A lone phenylalanine sits on a helix of this binding site, near a strand whose edge alternates between hydrophobic residues and glutamates. The target is a PepSY domain-containing protein from Rhodovarius crocodyli.

Target sequence: MRRMLTIAGMGTLLLLGATHLAPAADDHERARRAFEAGEIRSLAEILTTVEERYLGRVIEAELEREDGIWQYEIKVQPPTGRPYKVEVNATTGEILRASGQAQERPR

The starting design is an 83-residue minibinder: MSEDNVIYEVVVARPEPGRLRFRFHYFSERAPAEALLERFRDEGLPAELAPRPVEDGPHPPPGPATAEVPEAFERVFREVLGR

Predicted structure:
């Protein structure tokens, strides 16, 4: 593997950083447009769905686009144990998966 | 003095590159919740405080008739996304 001089090449790599910032700004605008178009359910609606099925208090929620779909990642602190995650399709409200030591409410 | 059967929820939005993150903080008393809310707002972060009923015992979650409980995070959500 040859040594780069950390050189002019590094200067060009800094330009990639600027490009990276532009996509971040577009992500917020894209989320806003998706919500206004009815493609994203409100956080309140999603949390109701999660709380009906899983034990604990919601401590964090993230809205992100992954594999071309909008999804909420919900972190839940159960009465006992470590926080676990529930992933929800933000468009349909469908629970996609739960990971960690998820605790479902009894039926 | 905490309010009977009330928990105080502070929700804050932390926009980050590539994601929109919301954090939820819970207090048994209003004063520390108000202090945290003031700190978030001084930092320029969208944040709200709302009292919620405490649910005791085995239960389904509160029904839609009590949906007013998540009003605070709905306001933060709309502020972040542009009302």
């Amino acid at each position: 593997m040859r040594r780069m001089l950390t050189i002019a090449g590094m200067g060009t790599l800094l330009l990639l950083g600027a490009t990276h910032l532009a996509p971040a700004a577009d992500d917020h605008e894209r989320a806003r447009r998706a919500f206004e178009a009815g493609e994203i359910r409100s956080l309140a609606e999603i949390l109701t769905t999660v709380e009906e099925r899983y034990l604990g208090r919601v401590i964090e929620a993230e809205l992100e686009r992954e594999d071309g779909i909008w999804q909420y990642e919900i972190k839940v602190q159960p009465p006992t144990g470590r926080p676990y995650k529930v992933e929800v399709n933000a468009t349909t409200g469908e629970i996609l998966r739960a990971s960690g030591q998820a605790q479902e409410r009894p039926r | 003095m905490s309010e009977d059967n009330v928990i105080y929820e502070v929700v804050v939005a932390r926009p980050e590159p590539g994601r929109l993150r919301f954090r939820f903080h819970y207090f048994s008393e209003r004063a520390p919740a108000e202090a945290l809310l003031e700190r978030f707002r001084d930092e320029g972060l969208p944040a709200e405080l709302a009292p919620r009923p405490v649910e005791d015992g085995p239960h389904p979650p509160p029904g839609p008739a009590t949906a007013e409980v998540p009003e605070a995070f709905e306001r933060v959500f709309r502020e972040v996304l542009g009302r």

The binder's second strand pairs with target Ile59, Ala61 and Leu63 through backbone hydrogen bonds, while its second helix lies against the target's helices. All structures and outcomes here come from computation, not experiment. Each candidate changes the incumbent, the best design so far, and changes carry forward only when a candidate replaces it.

## Candidate 1

H59V+E74L is predicted to be strongly deleterious. Binder Val59, in a loop, only grazes target Gly56, and helical Leu74 loses the glutamate's faint contact with target Ser42 and Ala44. The pose shifts, pulling binder Phe22 and Phe24 off target Leu43 and Leu47, which may explain the loss.

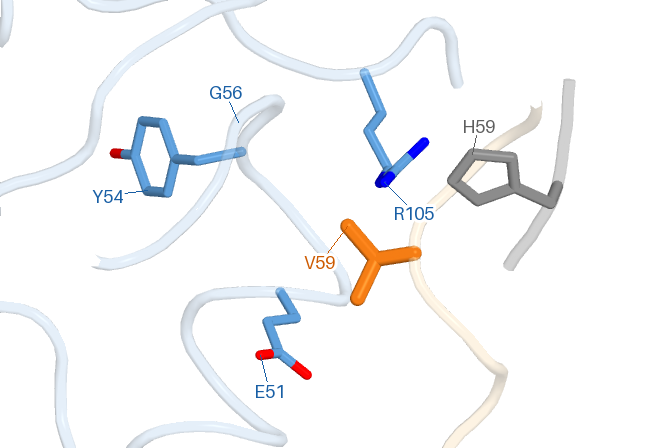
H59V near target Glu51, Tyr54, Gly56 and Arg105 (blue), with the old side chain in gray overlaid on the new pose and the new one in orange. Throughout, dashed lines are the polar contacts of just the one model drawn; only those that persist from model to model count as bonds in the text.

## Candidate 2

L20Y is predicted to be neutral. On the pairing strand, binder Tyr20 keeps the leucine's contacts with target His28 and Leu63, reaches Ala31, and hydrogen-bonds to His28 and the Asp27 backbone. The pose shifts, and the added contacts bring no evident advantage.

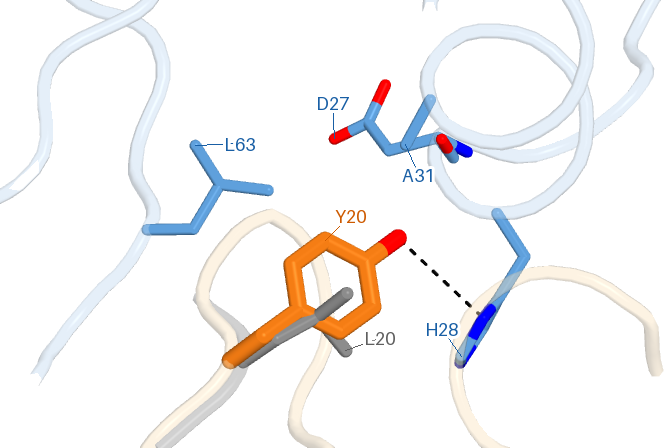
L20Y with target Asp27, His28, Ala31 and Leu63.

## Candidate 3

R19S+Y26F+P64F+F77A is far less likely to bind, by the model. No reliable pose emerges, so the new contacts are unknown. The changes remove binder Arg19, a salt-bridge partner of target Glu62, and binder Phe77, which lies against target Phe35, Ser42 and Leu43. Either loss could contribute.

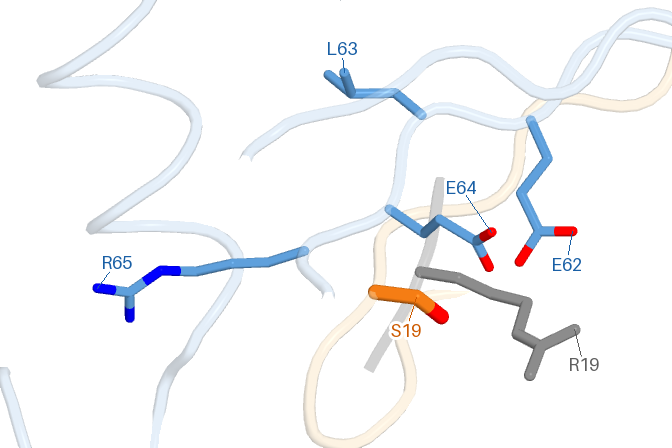
R19S with target Glu62, Leu63, Glu64 and Arg65.

## Candidate 4

With F24L+H59W, the modelled interaction gets weaker. Binder Leu24 stays paired with target Ile59 but lacks the ring's reach to Leu47, Val58 and Glu60. In a shifted pose, binder Trp59 meets target Arg57 and Pro79. Lost strand packing is a plausible cause, though not isolated.

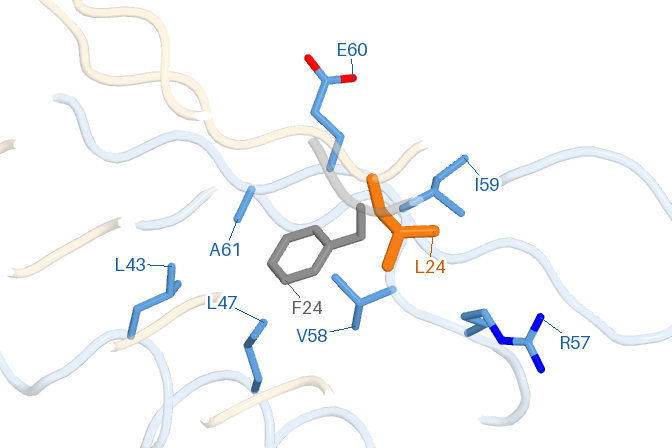
F24L with target Leu43, Leu47 and Arg57 through Ala61.

## Candidate 5

P15K is predicted to be strongly beneficial and becomes the incumbent. In the binder's first strand, Lys15 rests against target His28, which proline only brushes. Binder Arg19 also gains a backbone hydrogen bond to target His28 and a salt bridge with Glu64. Removing proline may let this hairpin settle more closely.

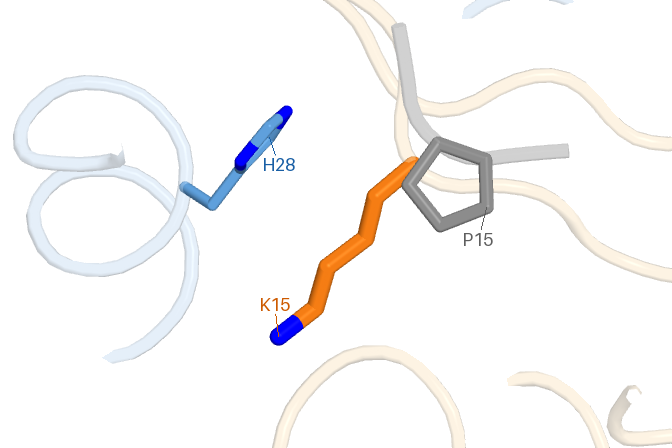
P15K beside target His28.

## Candidate 6

A65I leaves the modelled interaction about the same. Binder Ile65, in the long loop, only skims target Glu51, Arg57 and Arg105, charged neighbours that probably offer a hydrophobic side chain little.

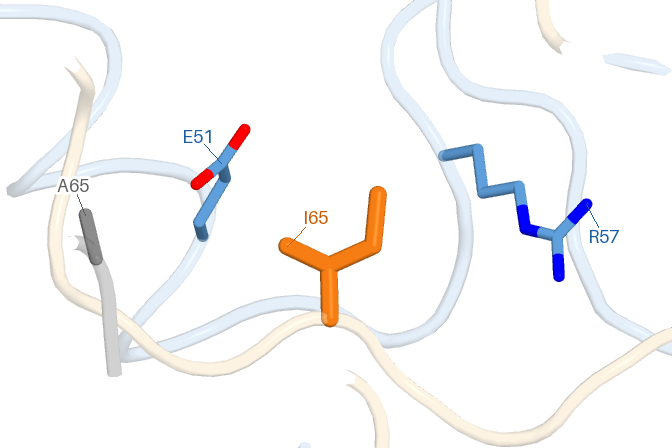
A65I near target Glu51 and Arg57, with the old binder overlaid on the new pose.

## Candidate 7

F77A is predicted to be deleterious. Binder Phe77 reaches from the second helix to target Phe35, Ser42, Leu43 and Leu63, whereas alanine holds none of these contacts. This single change suggests that bulk is needed between the target's helices and strand.

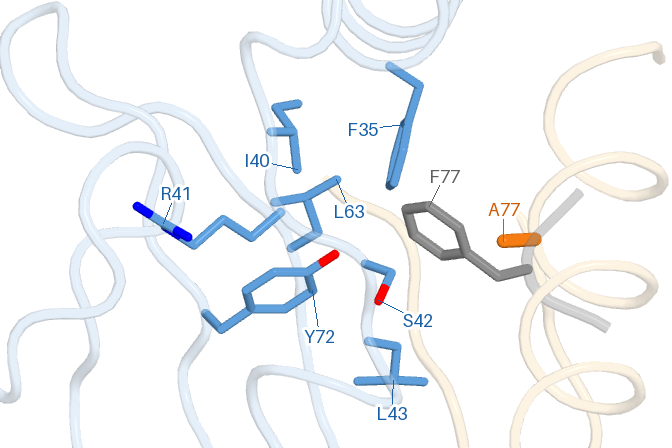
F77A with target Phe35, Ser42, Leu43, Leu63 and Tyr72.

## Candidate 8

By the model, R21I+F22L+P70L+E74Q is less likely to bind. Binder Ile21 still lies against target Glu60 and Glu62 but cannot form arginine's salt bridges, and binder Leu22 loses packing against target Ala61. Both helix substitutions gain packing against target Ala44, apparently too little to compensate.

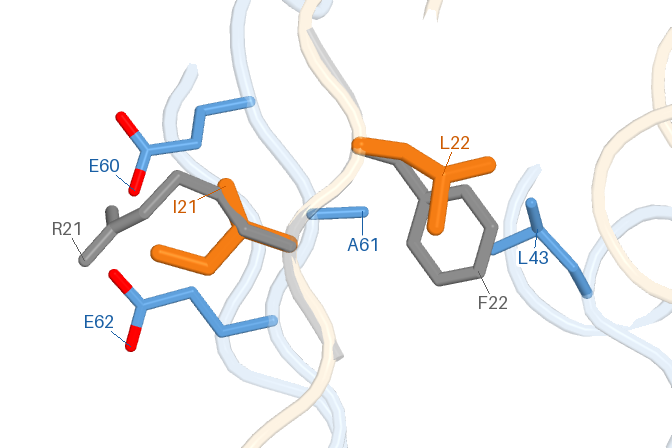
R21I+F22L with target Leu43, Glu60, Ala61 and Glu62.

## Candidate 9

The prediction for P62Q is neutral. In the binder's long loop, Pro62 contacts target Arg57 and hydrogen-bonds through its backbone to Arg105. Glutamine meets target Pro79 instead, suggesting that this loop has alternative resting places.

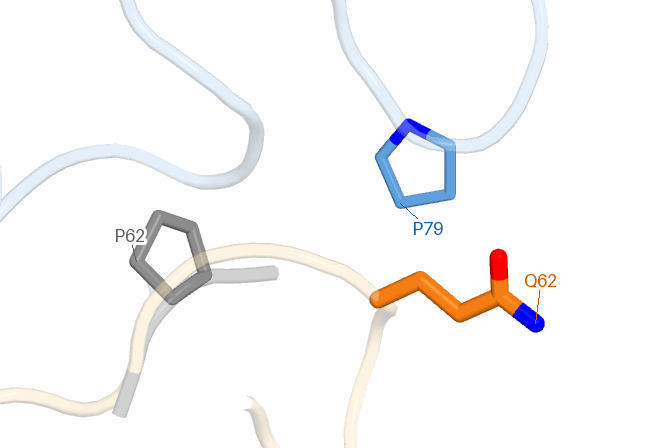
P62Q near target Pro79, with the old binder overlaid on the new pose.

## Candidate 10

The modelled interaction gets weaker with P62D+L81Y. The pose shifts, and neither new residue keeps a lasting contact. Binder Leu81 fits against target Ala31, Arg32 and Phe35, where tyrosine may be too bulky, although the lost loop contacts could also matter.

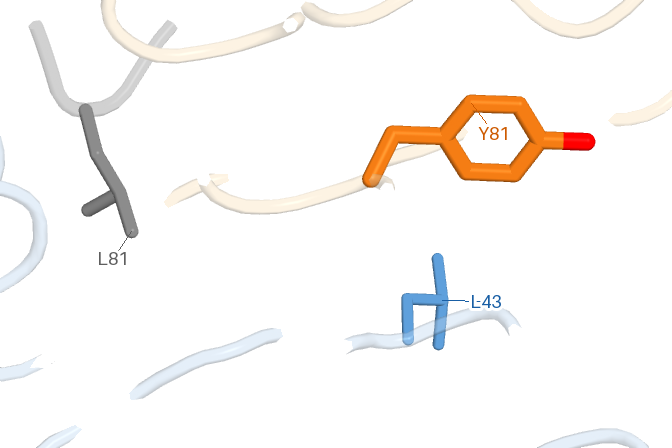
L81Y with target Leu43, the old binder overlaid on the new pose.

## Candidate 11

G18D is about as likely to bind as the incumbent, by the model. In the binder's hairpin turn, glycine's backbone hydrogen bond to target Asp27 gives way to a faint contact with Glu64. That bond appears dispensable.

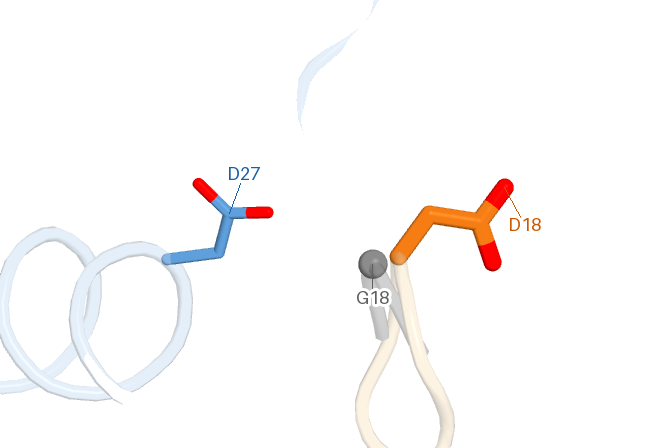
G18D beside target Asp27.

## Candidate 12

L20V+P60A is predicted to be neutral. Binder Val20 gives up packing against target His28 and Leu63 but preserves the backbone pairing, while binder Ala60 loses a backbone bond to target Arg57. As with tyrosine, side-chain size at binder position 20 seems secondary.

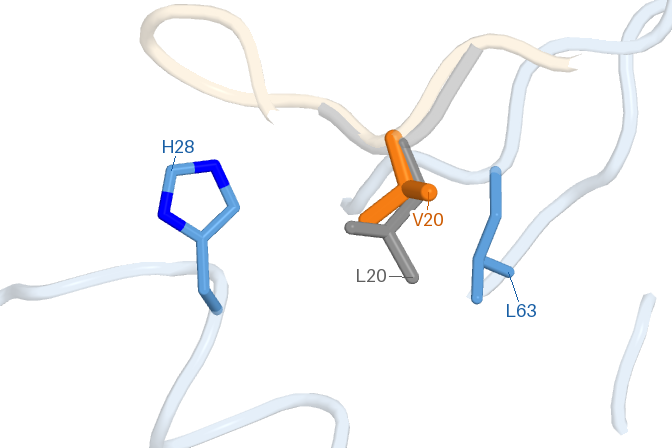
L20V with target His28 and Leu63.

## Candidate 13

R23M+F24L+F77W+R78K is predicted to be deleterious. Binder Met23 cannot form a salt bridge with target Glu60, and binder Leu24 again misses target Leu47. Binder Trp77 trades target Ser42 and Leu43 for Ile40, and the neighbouring lysine makes no stable contact. Poorer hydrophobic fit may be responsible, but the effects are not separable.

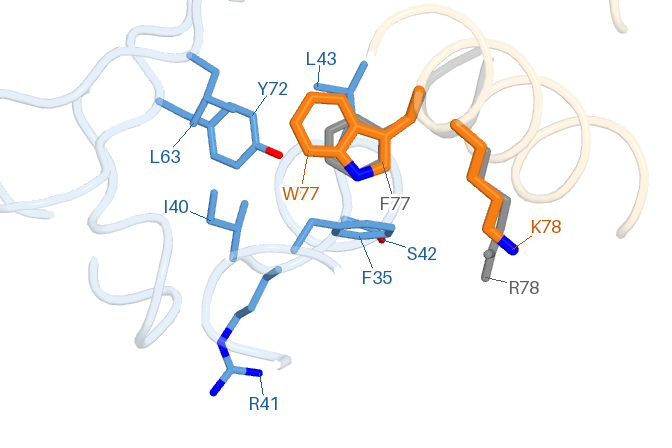
F77W+R78K with target Phe35, Ile40, Ser42, Leu43 and Leu63.

## Candidate 14

With R23N+F73Y, the modelled interaction gets stronger, and both changes join P15K in the incumbent. Binder Asn23 replaces the salt bridge to target Glu60 with a hydrogen bond, binder Tyr73 keeps target Ala44 and Leu47, and binder Phe24 gains target Ala61. These small differences do not clearly explain the gain.

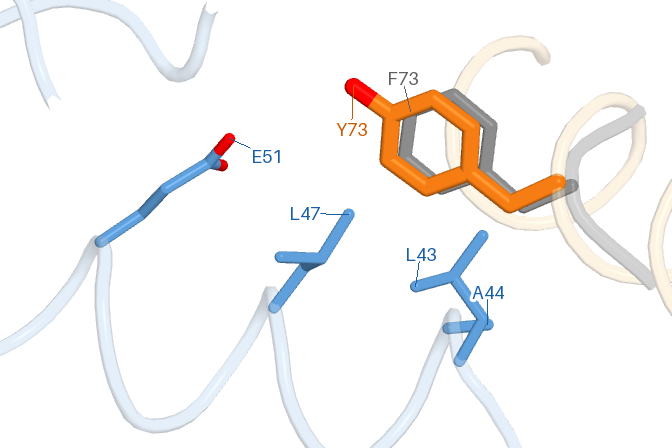
F73Y with target Leu43, Ala44, Leu47 and Glu51.

## Candidate 15

E16P+G18P+L20P+P62V makes the modelled interaction much weaker. Binder positions 16 and 18 lose backbone bonds to target His28 and Asp27, although binder Pro20 stays paired with target Leu63 and binder Val62 meets target Glu51. Proline restricts the backbone and lacks an amide hydrogen, so several together probably distort the hairpin.

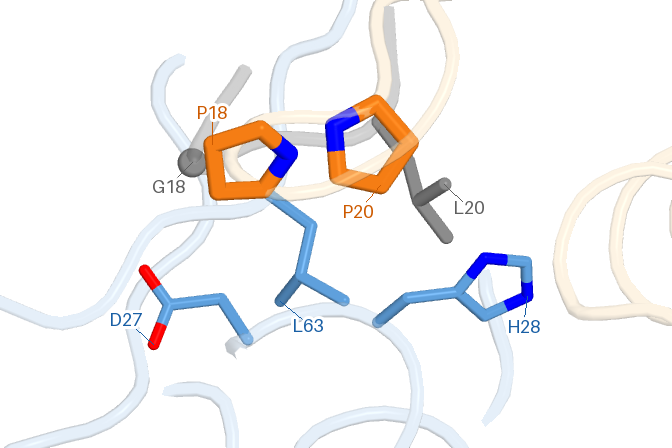
G18P+L20P with target Asp27, His28 and Leu63.

## Candidate 16

For L81M, the predicted effect is neutral. At the end of the binder's helix, methionine covers target Ala31, Arg32 and Phe35 as leucine does, consistent with a patch that accepts medium-sized hydrophobic side chains.

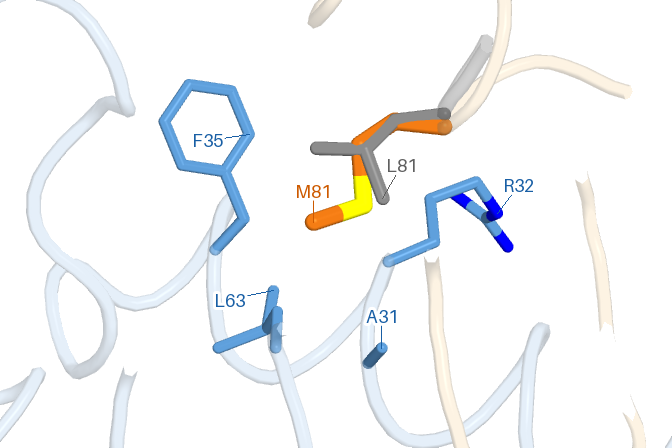
L81M with target Ala31, Arg32, Phe35 and Leu63.

## Candidate 17

N23S+S28D+V54K+Y73R leaves the modelled interaction essentially unchanged. Binder Arg73 keeps the packing against target Ala44 and Leu47 and adds a salt bridge to Glu51, while binder Ser23 loses the bond to target Glu60. These effects may cancel. Neither new loop residue engages the target steadily.

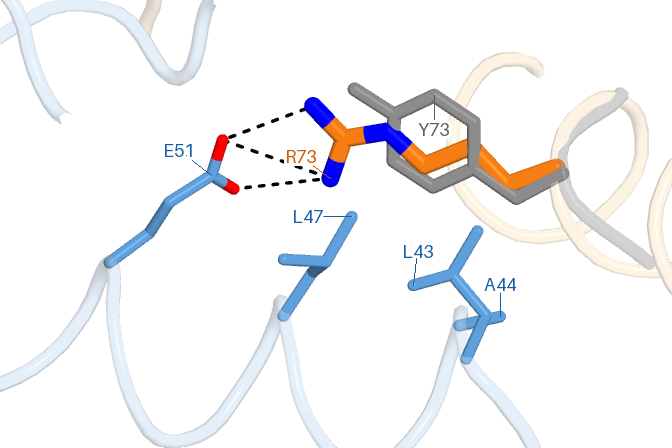
Y73R with target Leu43, Ala44, Leu47 and Glu51.

## Candidate 18

N23R+P61L+A65I+P70A is more likely to bind, by the model, and becomes the incumbent. Binder Arg23 restores the salt bridge with target Glu60. Previously disengaged loop positions now make contact: binder Leu61 with target Gly56 and Pro79, and binder Ile65 with target Ala44 and Leu47. Binder Ala70, like proline, only grazes target Ala44. Broader hydrophobic coverage may help, but A65I alone is neutral in an earlier background, so any benefit from it probably depends on context.

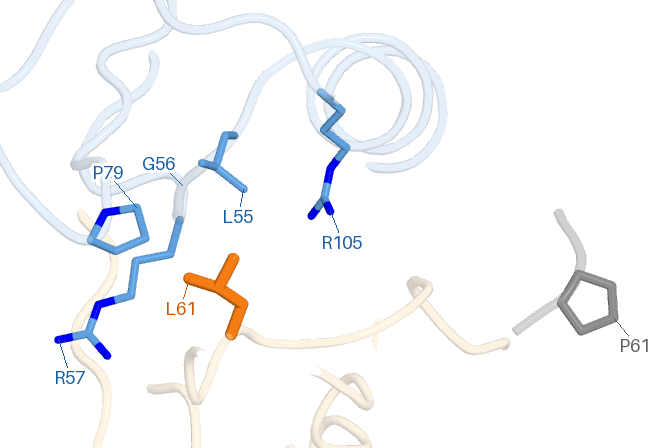
P61L near target Leu55, Gly56, Arg57, Pro79 and Arg105, with the old binder overlaid on the new pose.

## The resulting design

Candidate 18 is the best overall, carrying P15K+P61L+A65I+P70A+F73Y, and is far more likely to bind than the start, by the model.

Final sequence: MSEDNVIYEVVVARKEPGRLRFRFHYFSERAPAEALLERFRDEGLPAELAPRPVEDGPHPLPGPITAEVAEAYERVFREVLGR

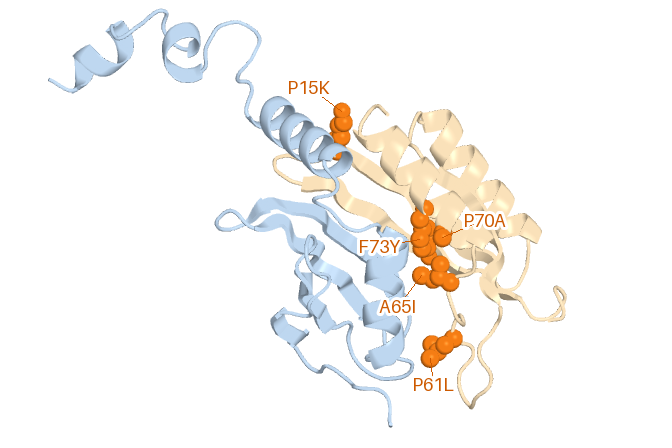
The final complex, with the target pale blue, the binder pale orange and side chains that differ from the start as orange spheres.

The predictions favor a binder strand that pairs with target Ile59, Ala61 and Leu63. Along it, binder Phe22 and Phe24 cover target Leu43 and Leu47, while arginines at binder positions 19, 21 and 23 face the target's glutamates. Position 23 also accommodates asparagine, and position 20 accepts leucine, valine or tyrosine. Beside target His28, lysine is strongly preferred to proline at binder position 15.

On the binder's helix, the predictions favor Phe77 and leucine or methionine at 81 around target Phe35. Binder position 73 suits an aromatic ring or arginine against target Ala44 and Leu47, and hydrophobic loop residues at binder positions 61 and 65 may extend the interface.

The clearest single change to avoid is cutting binder Phe77 down to alanine. Combined changes also argue, less directly, against crowding the binder's hairpin with prolines, shrinking its strand phenylalanines, removing its Arg19 or Arg21, pairing H59V with E74L, or placing tyrosine at 81.